User: Which surface does this minibinder cover on its target, a putative PIN family toxin component of a bacterial toxin-antitoxin system?

Target: MAKIVIDANVLISAAYGGVPLDAVSRAFSTGEVFLSPSVIEEIDATIRRLSSKIGEEKTGYLLTLWKRFQSHCTILLPREKAAICRDPKDDAYLHLCIAARADFLVTGDKDLLAVHPGSVAVLPVGLKIVTPRRFLELPRNR

Starting binder: MSKEELLEKYWKGFRFYVMFAIGGIPEEEAKKFLNMTEEELVEFLGEEKFEKFVERFKKIVER

Backbone model:
């Protein structure tokens, strides 16, 4: 069973359907999805920042979806705190990948996508950092 | 995989997929979704929409 980390923008985009919804649905149904307190805080903050753009009703809907998603994920406490990315907020996803020994990080963030796991000694050897579309294109062997 | 095998194996994931796909579900209704039987969910969605979601979900979880 694949071990998967998903970034905040992918989870939010899944609420609008399309490729992000398909990727999250596959990850959640066929794999194990991980969170950490830092990632939980980032996702919650990201949704709350949308309130000025999409209104309180839609924001409340997204928070409800997020709460349900969170209740079906595995929570870990990463020990690694190394600075890997330019933006410290992106490091929280990588720290979680280390703790989970993740197979996939599903993201659209260019800074995360630019990370080469083989070039960063602390990252899991087999980690693939991929877009939702690329995640869906990869073969499933289980 | 047959529809019956798919829903037996992935019932929780399927209900979450449907909840996201239809959108706009308050928390109390979302709890009901997670506890619905297949028969209750078919009654809620209508047979045609239920079958379309099963077909799409099958493609998502199979190769």
């Amino acid at each position: 069973m694949a071990k998967i980390v998903i970034d905040a923008n992918v989870l939010i985009s899944a609420a609008y359907g399309g490729v992000p919804l398909d990727a999250v649905s596959r990850a959640f149904s066929t794999g194990e999805v991980f969170l950490s307190p830092s990632v939980i805080e980032e996702i919650d903050a990201t949704i709350r920042r949308l309130s000025s753009k999409i209104g309180e009703e839609k924001t409340g809907y997204l928070l409800t979806l997020w709460k349900r998603f969170q209740s079906h994920c595995t929570i870990l406490l990463p020990r690694e705190k190394a600075a890997i990315c330019r933006d410290p907020k992106d490091d929280a996803y990588l720290h979680l990948c280390i703790a989970a020994r993740a197979d996939f990080l599903v993201t659209g963030d260019k800074d995360l996508l630019a990370v080469h796991p083989g070039s960063v000694a602390v990252l899991p050897v087999g980690l693939k950092i991929v877009t939702p579309r690329r995640f869906l294109e990869l073969p499933r062997n289980r | 995989m047959s529809k019956e095998e798919l829903l037996e194996k992935y019932w929780k994931g399927f209900r979450f997929y449907v909840m996201f796909a239809i959108g706009g579900i308050p928390e109390e209704e979302a709890k009901k979704f997670l506890n619905m039987t297949e028969e209750e969910l078919v009654e809620f969605l209508g047979e045609e929409k239920f079958e379309k979601f099963v077909e799409r979900f099958k493609k998502i979880v199979e190769r």

Advisor: The site is a mostly helical face, with nonpolar and aromatic side chains among charged ones, plus a loop near the target's C-terminus. All structures and outcomes here are computed, and none rests on a binding measurement. The starting binder, our current lead, has no reliably predicted position on the target.

User: What does F20->V do in the binder's first helix?

Advisor: With the pose uncertain, F20 has no known partners. The candidate ranks worse. Valine is smaller and less suited to helices, but this pose is also uncertain, so contacts offer no explanation.

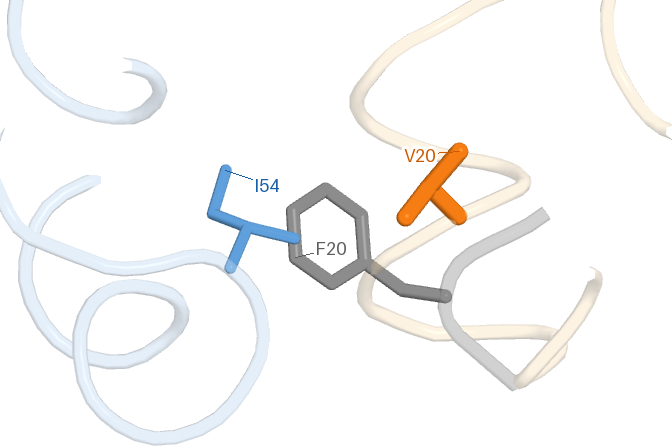
F20->V near target I54, with the old binder overlaid on the new pose, the old side chain gray, the new one orange and target residues blue. Only one of the repeated predictions is pictured each time, with dashes for its possible hydrogen bonds; the discussion ignores those that don't recur across predictions.

User: And Y10->F, in the same helix?

Advisor: Y10 likewise has no assignable contacts. The mutation is computed to be unfavorable. It removes a hydroxyl capable of hydrogen bonding, though no dependable pose shows whether that matters.

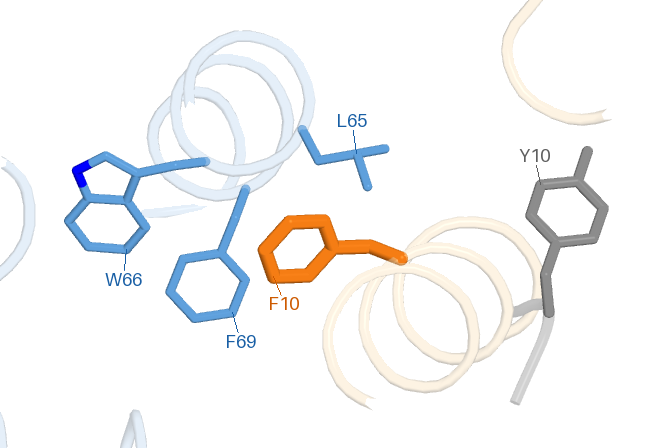
Y10->F in overlay, with target L65, W66 and F69.

User: What about A30->R in the binder's second helix?

Advisor: What A30 touches is unknown. The candidate ranks worse, and the long, positive side chain leaves the binder's placement unresolved.

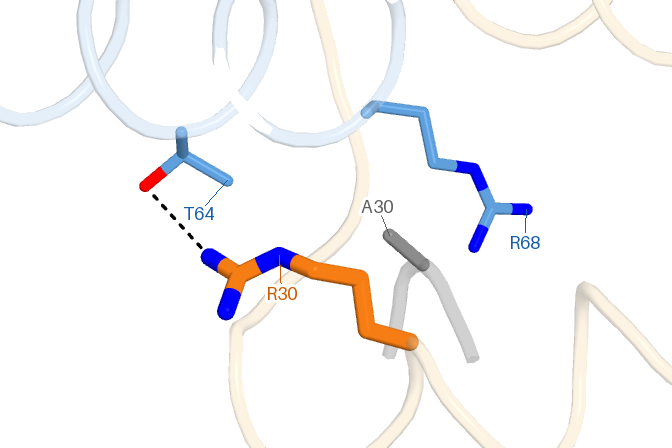
A30->R with target T64 and R68.

User: Suppose Y17->L, G24->R and K31->E come together.

Advisor: These lie in the binder's first helix, the following loop and the second helix, all without established partners. The combination is computed to be unfavorable. The pose stays doubtful, and no single mutation can be blamed.

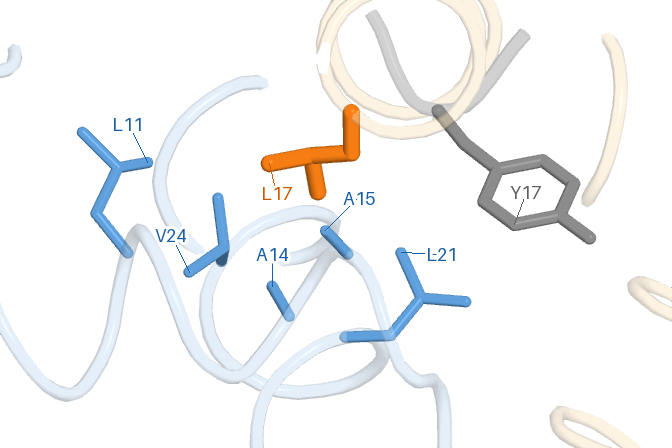
Y17->L in overlay, with target L11, A14, A15, L21 and V24.

User: How does Y17->W fare alone?

Advisor: Binder Y17, its contacts still undefined, gives way to a larger aromatic group. This ranks worse than the current lead, again with no trustworthy pose to explain it.

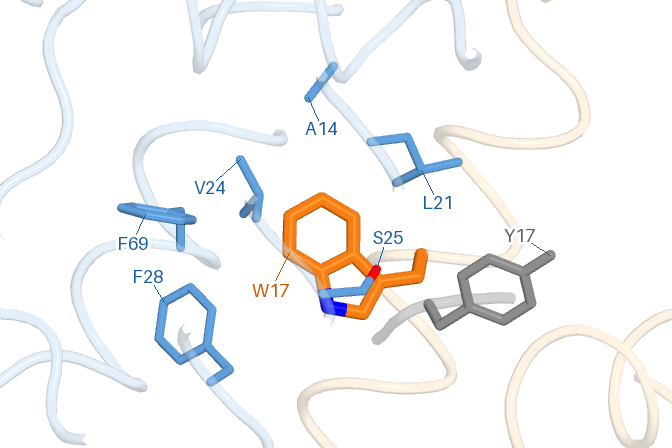
Y17->W with target A14, L21, V24, S25, F28 and F69.

User: And Y17->M?

Advisor: Replacing that same ring with a flexible chain is computed to be unfavorable. No settled pose emerges. Tyrosine's size and shape may suit the position, but that is only an inference.

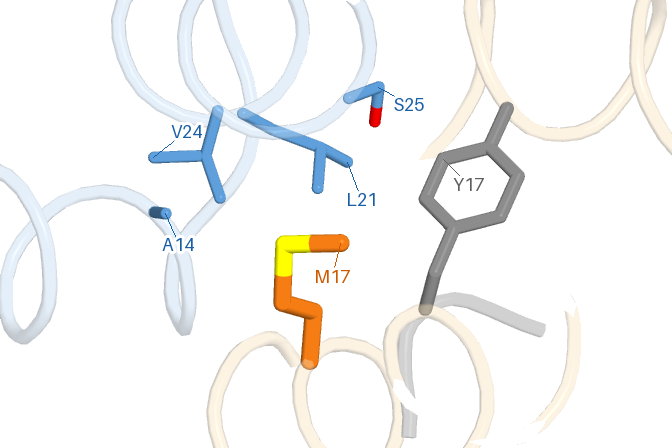
Y17->M in overlay, with target A14, L21, V24 and S25.

User: What happens with Y17->P, F20->Y and R56->E?

Advisor: Neither the binder's two first-helix rings nor R56, in its fourth helix, has a definite partner. The candidate ranks worse and remains unplaced. Proline may disrupt the helix, although its effect cannot be separated from the others.

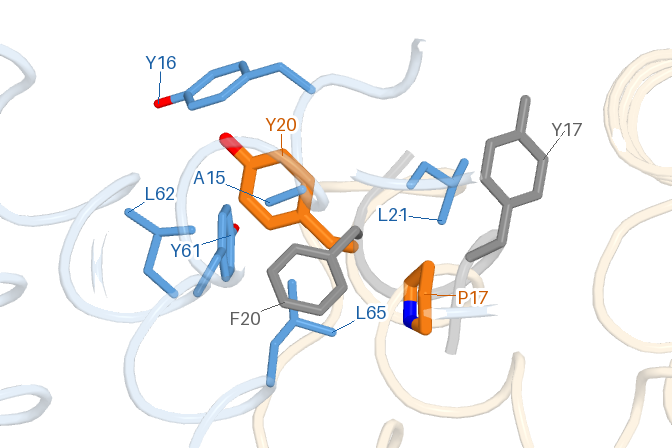
F20->Y and Y17->P in overlay, with target A15, Y16, L21, Y61, L62 and L65.

User: What of G13->D, I25->L and R63->K?

Advisor: The mutations affect the binder's first helix, a loop and its C-terminus, where contacts are equally unclear. Together they are computed to be unfavorable, for reasons the uncertain pose cannot reveal.

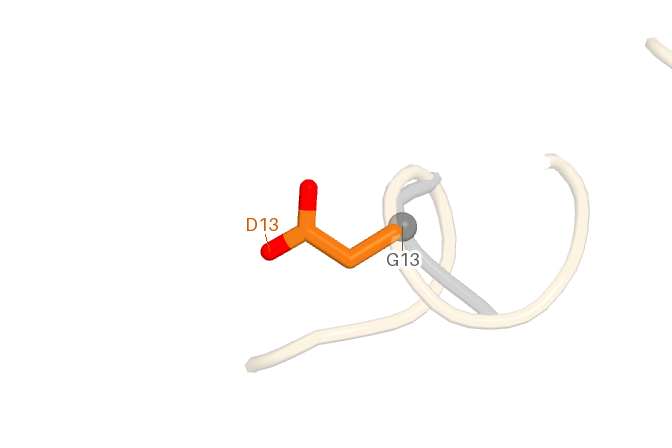
G13->D in overlay, with no target residue close enough to draw.

User: How about I60->D in the binder's fourth helix?

Advisor: I60 has no identifiable partner in the current lead. The candidate ranks worse, still without a convincing pose. Aspartate sacrifices nonpolar surface and is costly to bury, which might contribute.

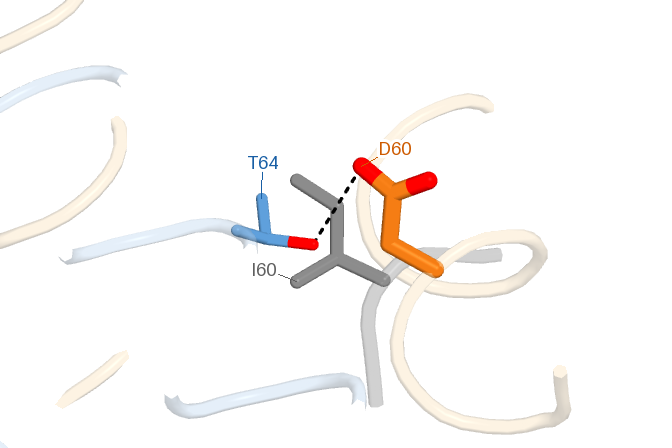
I60->D in overlay, with target T64.

User: What does A30->M do?

Advisor: It lengthens the binder's small alanine, whose contacts are undetermined. The modelled interface improves, and this becomes the current lead. A credible pose appears, with M30 resting against target Y61, T64 and R68. Methionine probably supplies nonpolar reach that alanine lacks, while arginine would bring a positive charge close to target R68.

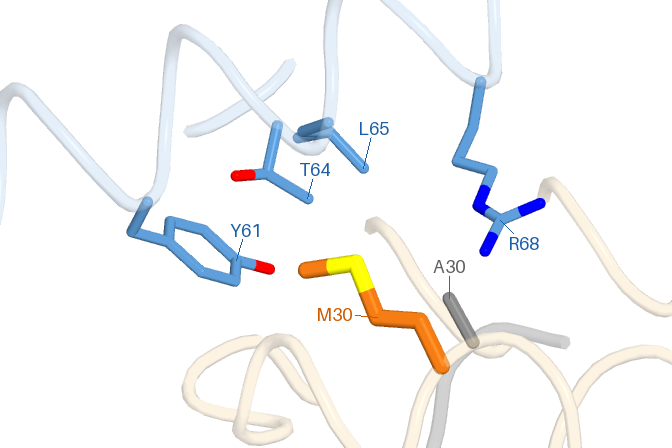
A30->M with target Y61, T64, L65 and R68.

User: With that in place, what about F20->M?

Advisor: Binder F20 lies against target A14, L21 and L65. The mutation is computed to be favorable and is carried forward. M20 keeps those partners and adds target A15, although binder F16 loses contact with target H72. A flexible chain plausibly fits this nonpolar patch better than a rigid ring. Valine may be too short, though it was tried before A30->M.

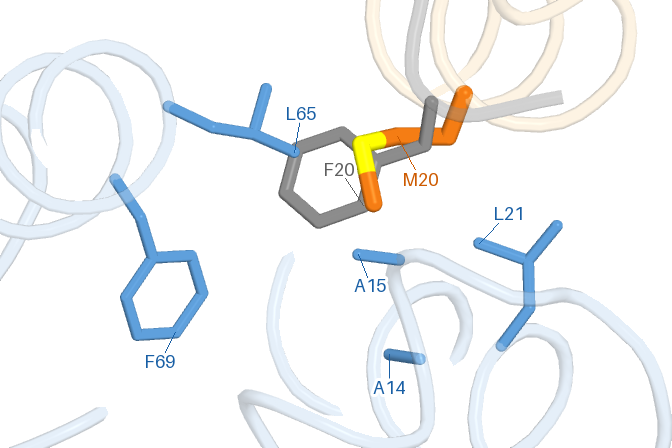
F20->M with target A14, A15, L21, L65 and F69.

User: And R56->Y?

Advisor: Binder R56 forms a salt bridge with target D22. The candidate ranks far worse, so the current lead stands. The pose becomes unreliable altogether. Tyrosine cannot supply the charge pairing, and its bulky ring may also fit poorly.

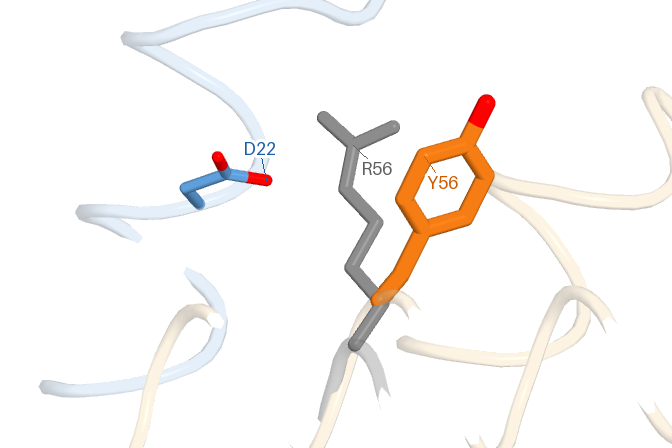
R56->Y with target D22, the variant overlaid on the earlier pose.

User: How do F14->M, F16->H and E27->D fare together?

Advisor: Binder F14 has no consistent partner, F16 sits against target F28 and F69, and binder E27 meets target T64. The modelled interface deteriorates sharply, and the binder no longer has a clear placement. Putting polar histidine against the target's aromatic rings is a plausible cause, but the three mutations are not separated.

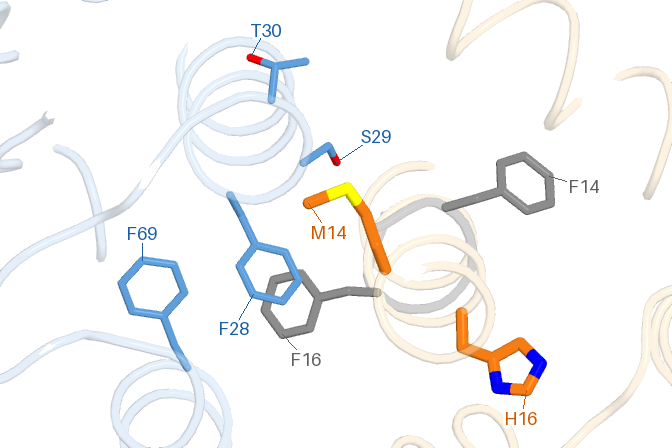
F16->H and F14->M with target F28, S29, T30 and F69, overlaid on the earlier pose.

User: What about K12->N, F16->K and K59->M?

Advisor: Binder K12 leans on target F28 and H72, F16 on target F28 and F69, and binder K59 grazes target R26. The set is computed to be strongly unfavorable, and the pose dissolves into uncertainty. A charge replacing F16 could spoil the aromatic packing, though the other mutations may contribute.

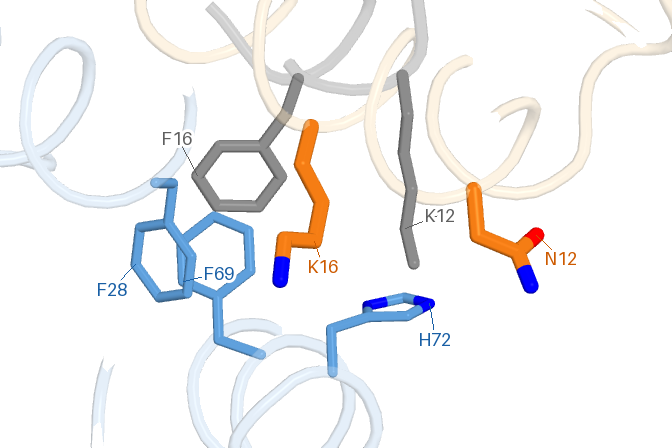
F16->K and K12->N with target F28, F69 and H72.

User: What does L34->E do in the binder's second helix?

Advisor: L34 only brushes target R68. The candidate ranks better and becomes the current lead. E34 forms a salt bridge with R68, the likely source of the gain. Binder G24 adds a backbone hydrogen bond to target Y61, M30 touches R68 anew, and binder R63 no longer crowds the similarly charged target R26.

Binder Y10 loses its hydrogen bond to target R140, and binder R56 loses its bridge to target D22. That bridge therefore seems dispensable here, and its loss may not fully explain the R56->Y result.

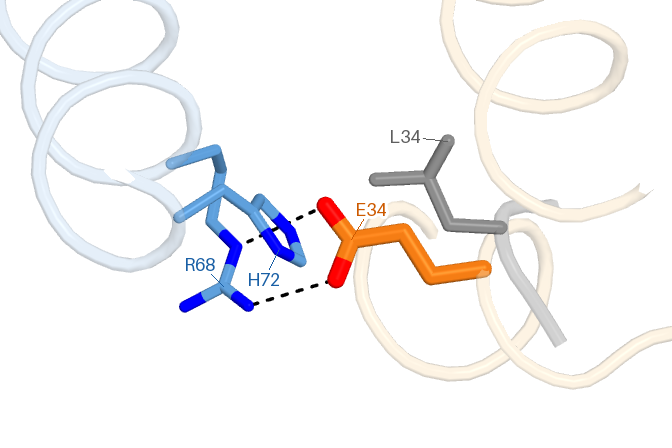
L34->E with target R68 and H72.

User: And F14->Y, I25->L and K31->E together?

Advisor: Binder F14 lacks a lasting contact, I25 skims target Y61, and binder K31 lies against target R68, positive beside positive. The modelled interface improves, and all three mutations join the current lead. Y14 still has no regular partner and L25 still skims Y61. E31 keeps the R68 contact without the repulsion, while binder Y10 regains its hydrogen bond to target R140.

The charge reversal is the likeliest explanation, but no candidate isolates it. Both K31->E and I25->L also appear in earlier combinations that rank worse, so context seems to matter.

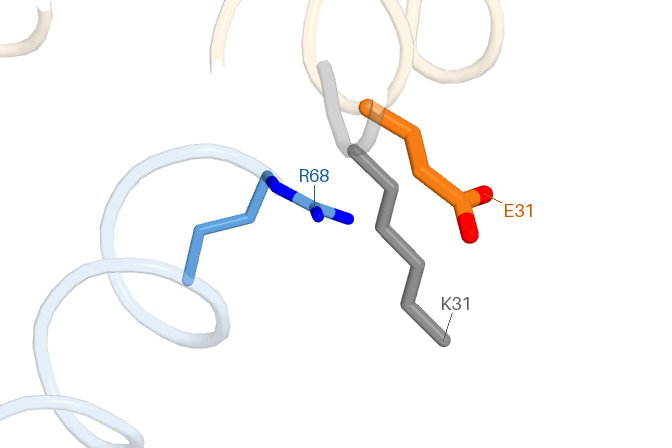
K31->E with target R68.

User: What happens with F16->S?

Advisor: Binder F16 still nestles against target F28 and F69. This candidate ranks far worse and is set aside. S16 holds no stable contact. Binder Y10 loses target T30 and R140, and M20 trades target A14 for V24. Binder M19 and P26 pick up target L65 and Y61, respectively, apparently without compensating. The single mutation suggests that the ring anchors the first helix, consistent with the histidine and lysine combinations.

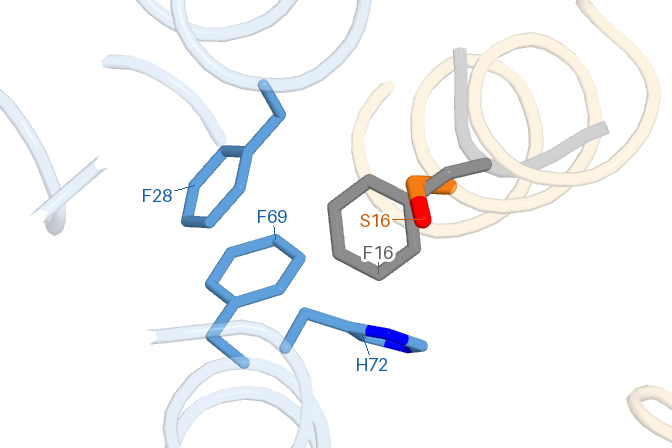
F16->S with target F28, F69 and H72.

User: Which design is best overall?

Advisor: It carries F14->Y, F20->M, I25->L, A30->M, K31->E and L34->E. It ranks far better than the start and has a confidently predicted interface, though whether it really binds is unknown.

Final binder: MSKEELLEKYWKGYRFYVMMAIGGLPEEEMEKFENMTEEELVEFLGEEKFEKFVERFKKIVER

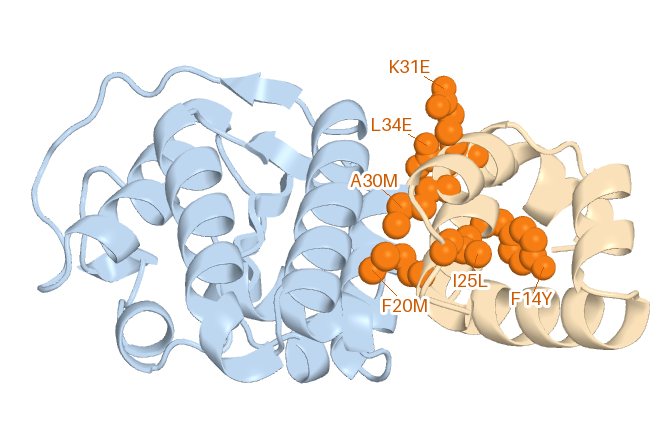
The final complex, with the target pale blue, the binder pale orange and side chains differing from the start as orange spheres.

User: What does this target want from a binder?

Advisor: The predictions favor a nonpolar center: phenylalanine at binder position 16 against target F28 and F69, methionine at 20 against target A14, A15, L21 and L65, and methionine at 30 against target Y61, T64 and L65. Beside target R68 they favor negative charge, with glutamate at binder position 34 and, less certainly, 31.

They also support keeping binder Y10, which touches target S29 and T30 and hydrogen bonds to R140; binder Y17, against target L21 and S25; and binder I60, against target D22, S25 and R26. That evidence is weaker, since their replacements all come from candidates with uncertain poses.

On the binder, the predictions argue against small or polar side chains at 16, valine at 20, aspartate at 60, tyrosine at 56, and positive charge facing target R68.